Interviewer: What is the target?

Designer: Ribose 1,5-bisphosphokinase from Gammaproteobacteria, or possibly one domain of it. The binder is a nanobody.

Interviewer: Here are the sequences, each numbered sequentially along its chain.

Target: MSKGYSFDVNGVVNAAPKADKPGQLYYVIGPSGAGKDSIISALREQFVEDLVVAHRYITRAADAGGENHVELSDDEFFIRYSRNMFAMSWQAHGMSYGIGQEVYQWMDAGLSVVVNGSRAYLDAARELFGERLVPVVVSVTP

Starting nanobody: QVQLVESGGGLVQAGGSLRLSCAASGSVDSKDIRGWYRQAPGKQRELVAAISRSGKIVYADSVKGRFTLSRDNAKNTVYLQMNSLKPEDTAVYYCNVFAPPTYWGQGTQVTVSS

Modelled complex:
Amino acid sequence: MSKGYSFDVNGVVNAAPKADKPGQLYYVIGPSGAGKDSIISALREQFVEDLVVAHRYITRAADAGGENHVELSDDEFFIRYSRNMFAMSWQAHGMSYGIGQEVYQWMDAGLSVVVNGSRAYLDAARELFGERLVPVVVSVTP
Amino acid sequence: QVQLVESGGGLVQAGGSLRLSCAASGSVDSKDIRGWYRQAPGKQRELVAAISRSGKIVYADSVKGRFTLSRDNAKNTVYLQMNSLKPEDTAVYYCNVFAPPTYWGQGTQVTVSS
């Protein structure tokens, strides 16, 4: 079973052992926005200093705010999907999401990659990345 | 869950035709992205044709003008009409759907003899 981490946006709830492998994919599940900076900070302080955050390619208007994403039209998503340009892809809230193939290049270069993922897609992501995927569950304690 | 069943493959002489079918069942929208891909021995799986939610169709250059993809929403089935078949078209043909996640059929063999 792959090890996972749990983070509360106010602090780390279940600290896991320090990662001892370069090039891991940290698959983050939980609320977006306010928790992301805390997750990145905790990972860098406790585990890995060389992190990059993968862009999500989303069929949602770019000016909607929130995360750093790349807006794609439905047609552009379709073209990239059909040509296998996404390492991961899923759908939520009537929109399509993609993570580009560049994450493989980054991981192979020894960088650790943070992905804003979907809980529903986690099993598929585990099949794709195996032991290189580290689930990170983020929660909010009132 | 999604199940995909390909049919219509077989052995055909060069210049002949085949029609592949891919029926989808389970938790799938009839307008989900569907595609046909093929894999010849020792090669990577490659796009043949795909159809978007809006009905836009793309074809690989190698099959354009010879293959036609169509969709029957009532039967939740996509078809690939393959005309003017060449030995180079010999491969296992797979259909998929972006439901999501992506689901793949088991494949159907197409063999084109000279």

Where is the site?

Designer: It centres on a target helix carrying Phe78 and Tyr81, beside a strand running from Ser89 to Gln91. Every structure and binding outcome here is computed, with nothing measured.

Interviewer: The first round is K56L/P100E. In the binder, CDR2's Lys56 grazes the target's Asp75, Phe78 and Ile79, while CDR3's Pro100 rests on Trp90 and Gln91.

Designer: Predicted binding is improved, making this the working design. Leu56 packs against the residues lysine only grazed, and Glu100 keeps Gln91, though the binder's Tyr37 and Thr102 lose hydrogen bonds. Leucine plausibly suits that largely hydrophobic patch, but neither replacement is tested alone.

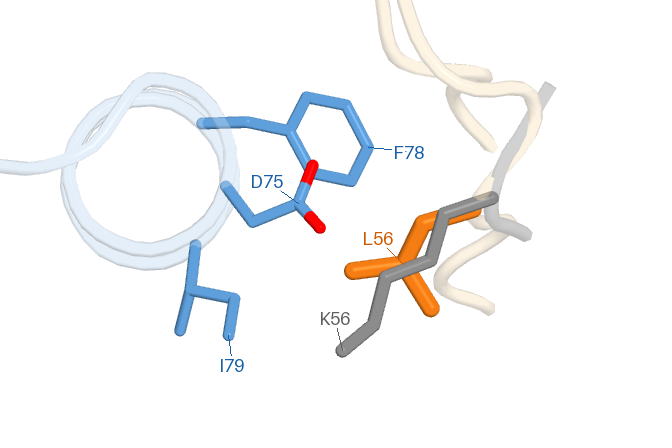
K56L beside Asp75, Phe78 and Ile79, with the old side chain gray, the new orange and target residues blue. Throughout, dashed lines are the polar contacts of just the one model drawn; the discussion ignores those that don't recur across predictions.

Interviewer: What about Y59F/F98W? The binder's Tyr59 brushes Arg83, and its Phe98, in CDR3, lies against Phe77, Tyr81, Ser89, Trp90 and Gln91.

Designer: It scores far below the working design. Phe59 has no lasting contact, and Trp98 loses Ser89 and Trp90. Despite new polar contacts elsewhere, the larger ring may fit poorly between helix and strand.

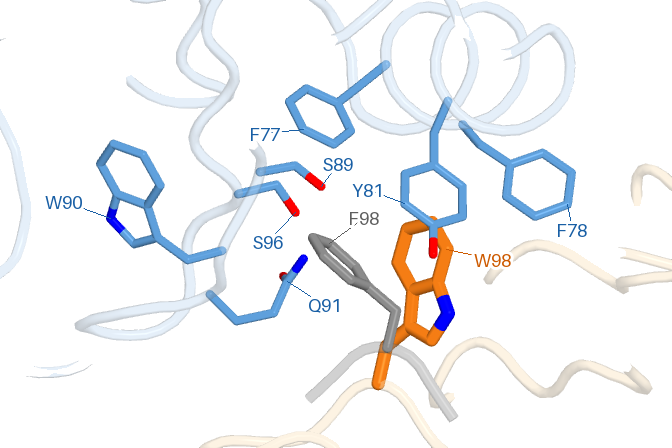
F98W among target residues including Phe77, Tyr81 and Trp90.

Interviewer: And S52D/F98R? That replaces the same phenylalanine along with CDR2's Ser52, which sits against the target's Phe78.

Designer: The variant is much less likely to bind, by the model. No reliable pose emerges, so contacts cannot explain it. Putting charges against aromatic surfaces could be costly at either position.

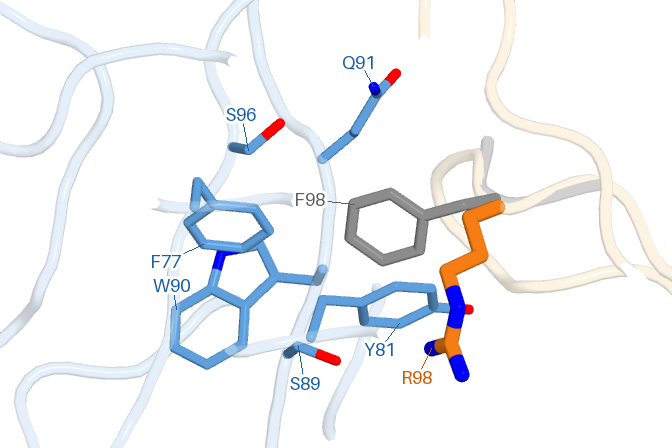
F98R laid onto the earlier design's pose, near Phe77, Tyr81 and Trp90.

Interviewer: Next is V58L/F98Y. The binder's Val58 touches Phe78, and Phe98 again spans helix and strand.

Designer: Predicted binding is sharply reduced. Yet Leu58 adds Ile79, while Tyr98 keeps the old partners, reaches Ser96 and hydrogen-bonds to Trp90's backbone and to Gln91. The added contacts leave the drop unexplained.

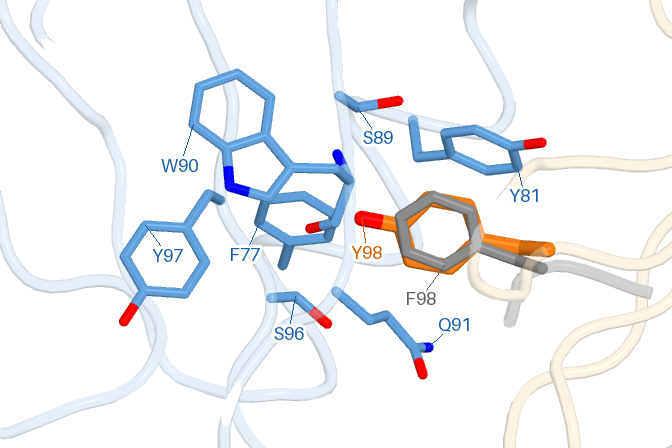
F98Y with target residues including Tyr81, Trp90, Gln91 and Ser96.

Interviewer: How does Y59F/A99V fare? The binder's Tyr59 and Ala99 only skim Arg83 and Gln91, respectively.

Designer: The predicted effect is negative. Both new residues remain just as peripheral, so the interface offers no explanation. A branched valine might alter CDR3's shape.

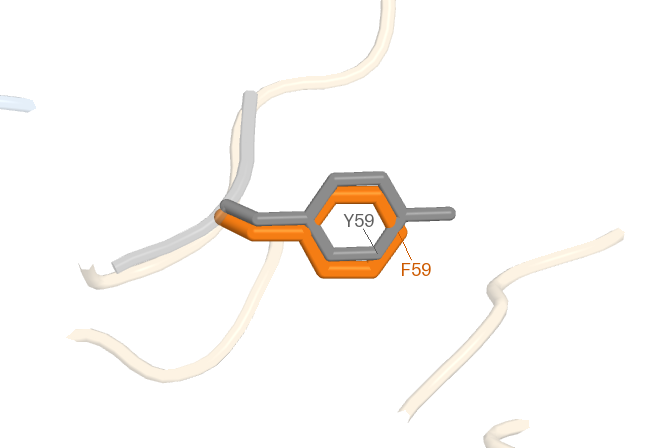
Y59F, with no target residue close enough to be drawn.

Interviewer: Then comes S52M/F98S, replacing the serine against Phe78 and the ring against Phe77, Tyr81 and the strand.

Designer: This is predicted to bind far more weakly, and the model cannot place it with confidence. Serine would give up the ring's packing and methionine might crowd Phe78, but both are guesses.

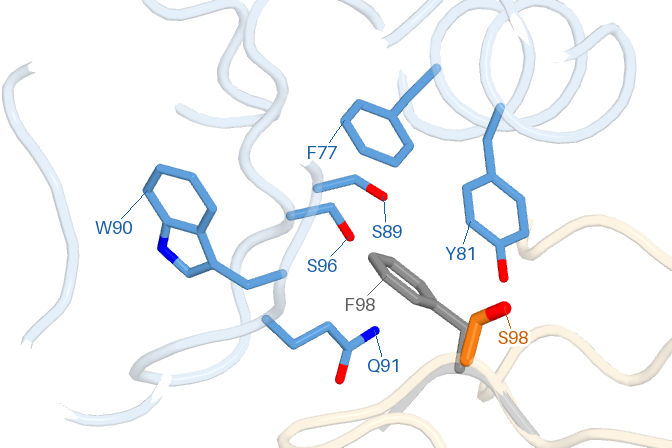
F98S laid onto the earlier design's pose, near Phe77, Tyr81 and Trp90.

Interviewer: What of D32Y/I33L, in CDR1? Asp32 lightly touches the target's Gln91, and Ile33 packs against Phe78 and Tyr81.

Designer: It scores below the working design. Tyr32 leans on Gln91, Leu33 keeps both aromatic partners, and Glu100 gains a hydrogen bond to His93's backbone. Nothing there explains the decline, although leucine's different branching could matter.

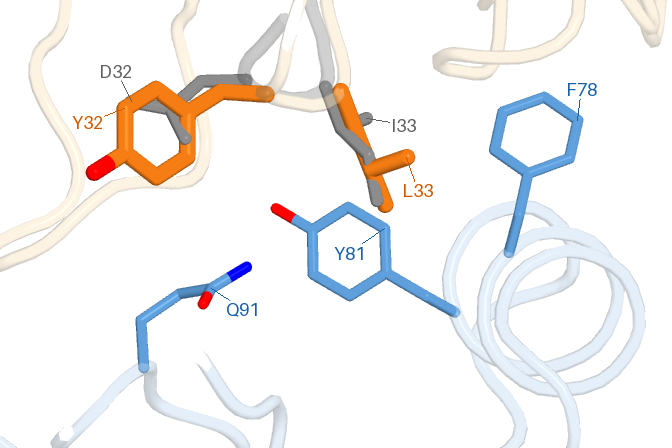
I33L and D32Y beside Phe78, Tyr81 and Gln91.

Interviewer: And I33P alone, changing that same neighbour of Phe78 and Tyr81?

Designer: The predicted effect is strongly negative. Pro33 loses Tyr81, the binder's Leu56 and Val58 come off Phe78, and Phe98 leaves Ser89. Isoleucine apparently supports the surrounding packing, which a compact proline with a constrained backbone may disturb.

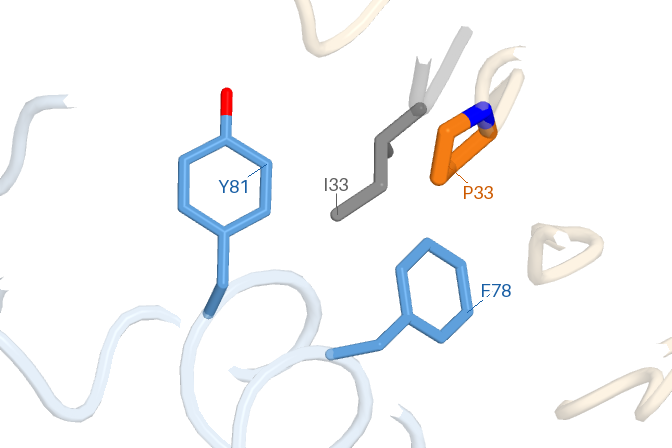
I33P next to Phe78 and Tyr81.

Interviewer: Now N96H/F98I, in CDR3. The binder's Asn96 hydrogen-bonds to Tyr81, and Phe98 has its usual helix and strand partners.

Designer: Predicted binding is reduced. His96 keeps the bond and adds packing, but Ile98 holds only Tyr81 and Gln91. The binder's Ile33 picks up Phe77 and Gln91, while Glu100 loses Gln91. Isoleucine probably cannot cover what the flat ring does.

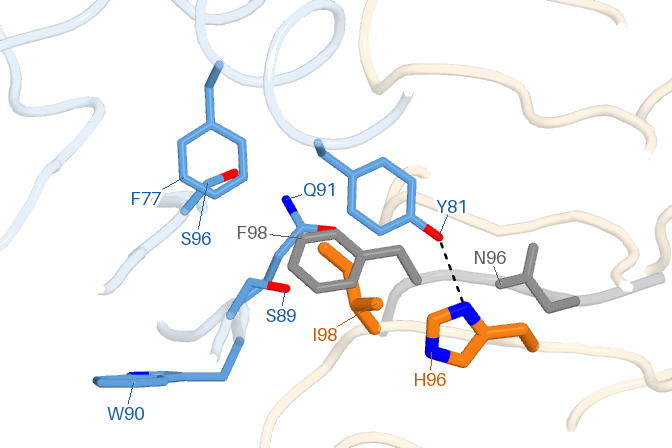
F98I and N96H near Phe77, Tyr81, Trp90 and Gln91.

Interviewer: What happens with S52G, removing the binder side chain that rests against Phe78?

Designer: By the model, it is more likely to bind, and it becomes the working design. Gly52 hardly meets Phe78, but neighbouring Arg53 now packs on the target's Asp74 and forms a salt bridge with it. Glu100 also bonds to His93's backbone. Extra room or backbone freedom may let CDR2 settle.

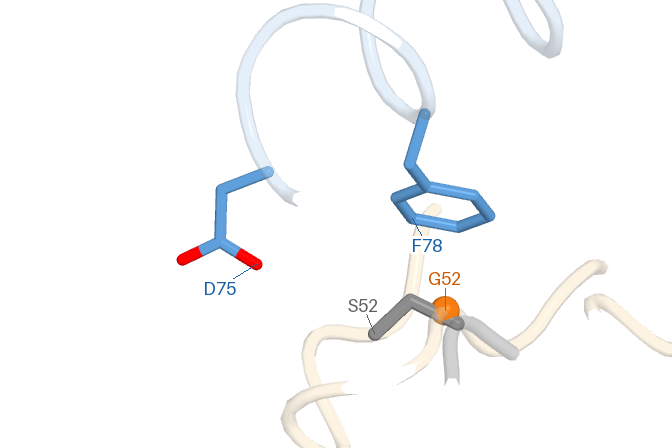
S52G beside Asp75 and Phe78.

Interviewer: And G52R, at that glycine just within reach of Phe78?

Designer: The design is predicted to bind much more weakly. Arg52 packs on Asp74 and Phe78 and forms salt bridges with Asp74 and Asp75, and the binder's Lys31 also pairs with Asp74. However, Arg53 loses Asp74 and Ser54 loses its hydrogen bond to Asp75. The long side chain seems to displace its neighbours.

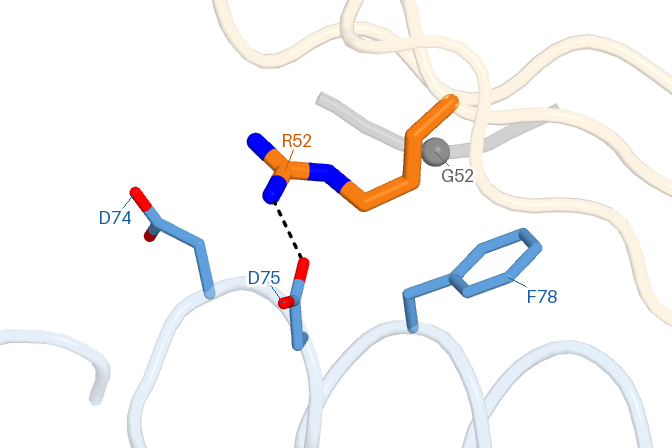
G52R with Asp74, Asp75 and Phe78.

Interviewer: Consider I51L/R53Y, in CDR2. Ile51 grazes Phe78, and Arg53 holds that salt bridge to Asp74.

Designer: The pair scores below the working design. Leu51 stays marginal, while Tyr53 packs on Asp74 and Phe78 and hydrogen-bonds to the target's Ser96. Losing the charge pairing may outweigh those gains.

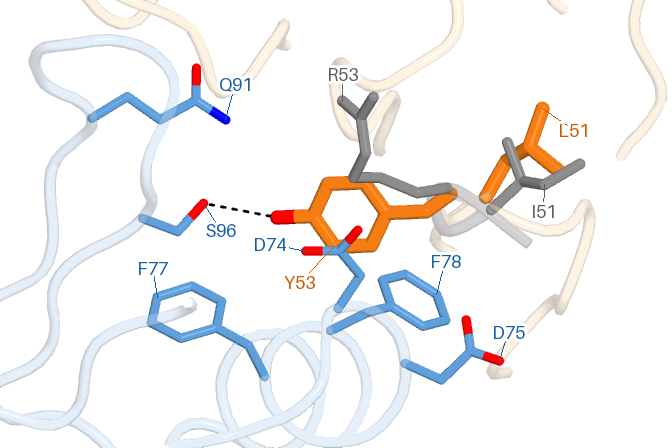
R53Y and I51L near Asp74, Phe78 and Ser96.

Interviewer: What about D32R/I51Y? The binder's Asp32 and Ile51 have only glancing contact, with Gln91 and Phe78 respectively.

Designer: The predicted effect is negative. Neither replacement engages the target further. Elsewhere, Tyr37 bonds to Tyr81 and Ala99 to Gln91's backbone, while Glu100 trades Gln91 and His93 for Trp90. The cause may be indirect, and remains unclear.

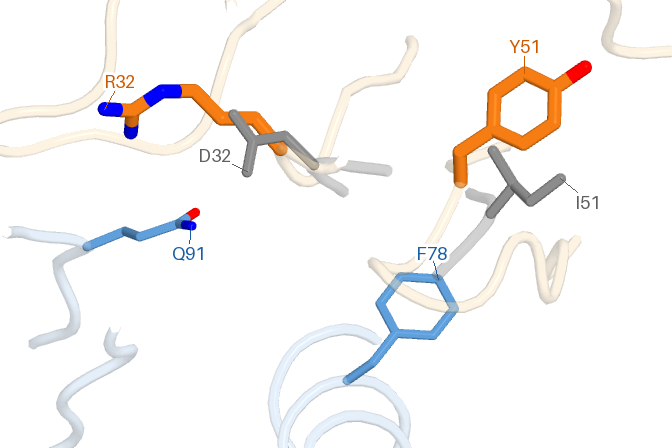
D32R and I51Y near Gln91 and Phe78.

Interviewer: Take E100T/P101I, in CDR3. Glu100 lies against Gln91 and Ala92 and bonds to His93's backbone, while Pro101 has no persistent partner.

Designer: Predicted binding is improved, and both replacements enter the working design. Thr100 forms a backbone-to-backbone hydrogen bond with Gln91, and Ile101 reaches the target's Tyr121. The binder's Asp32 bonds to Gln91 and Tyr37 to Ser82's backbone, though Arg53 lets go of Asp74. Strand pairing and added hydrophobic contact may both help, but they cannot be separated.

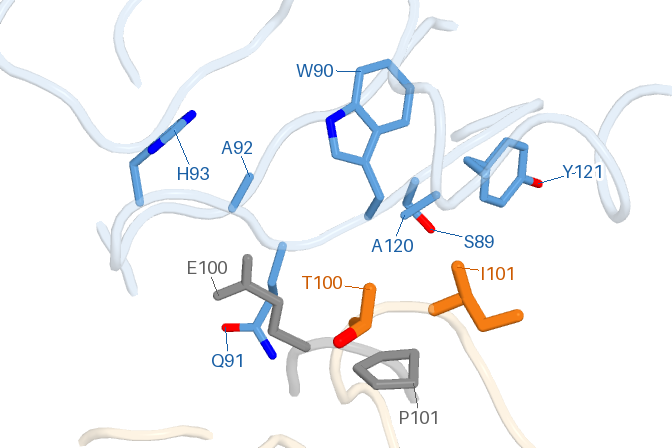
E100T and P101I near Gln91, Ala92, His93 and Tyr121.

Interviewer: And S54N/Y59G, in CDR2? Ser54 hydrogen-bonds to the target's Asp75, and Tyr59 brushes Arg83.

Designer: Predicted binding is essentially unchanged, so the working design stays. Asn54 keeps the bond and Gly59 remains peripheral, suggesting that the tyrosine ring contributes little here.

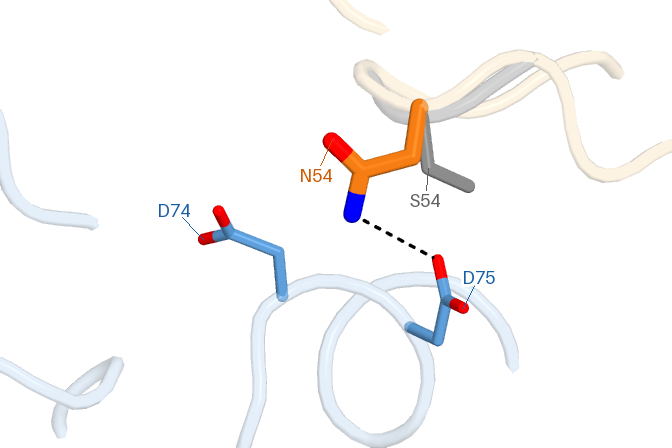
S54N beside Asp74 and Asp75.

Interviewer: Which design comes out best overall?

Designer: The one carrying S52G/K56L/P100T/P101I relative to the start. It scores far above the starting nanobody, with a confidently predicted interface.

Final sequence: QVQLVESGGGLVQAGGSLRLSCAASGSVDSKDIRGWYRQAPGKQRELVAAIGRSGLIVYADSVKGRFTLSRDNAKNTVYLQMNSLKPEDTAVYYCNVFATITYWGQGTQVTVSS

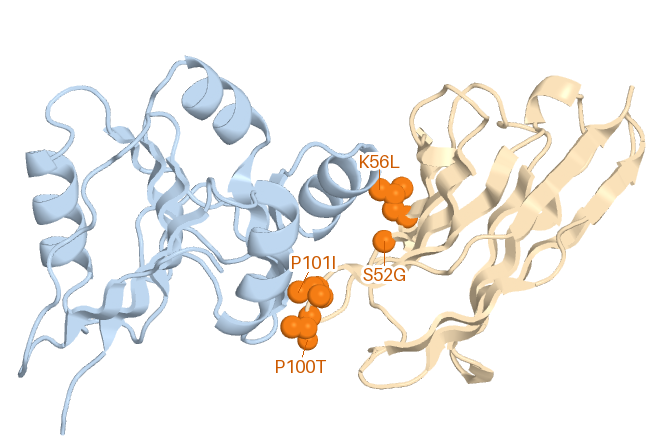
The final complex, target pale blue and binder pale orange, with side chains that differ from the start as orange spheres.

Interviewer: What does this target want from a binder?

Designer: The predictions favor hydrophobic cover for the target's Phe78, supplied by Ile33, Ala50, Leu56 and Val58, and a phenylalanine at binder position 98 bridging Phe77, Tyr81 and the strand. Every variant replacing that phenylalanine scores lower, although each carries another replacement too.

They also favor glycine at binder position 52, backbone hydrogen bonds from positions 98 to 100 to Gln91, and a hydrophobic side chain at 101 against Tyr121. Around the edge, the binder's Asp32, Tyr37 and Thr102 hydrogen-bond to Gln91, Ser82 and Tyr81 respectively, and a small polar residue at 54 meets Asp75.

The clearest things to avoid are proline at binder position 33 and a long side chain such as arginine at 52. Extra contacts, even salt bridges, do not by themselves improve predicted binding.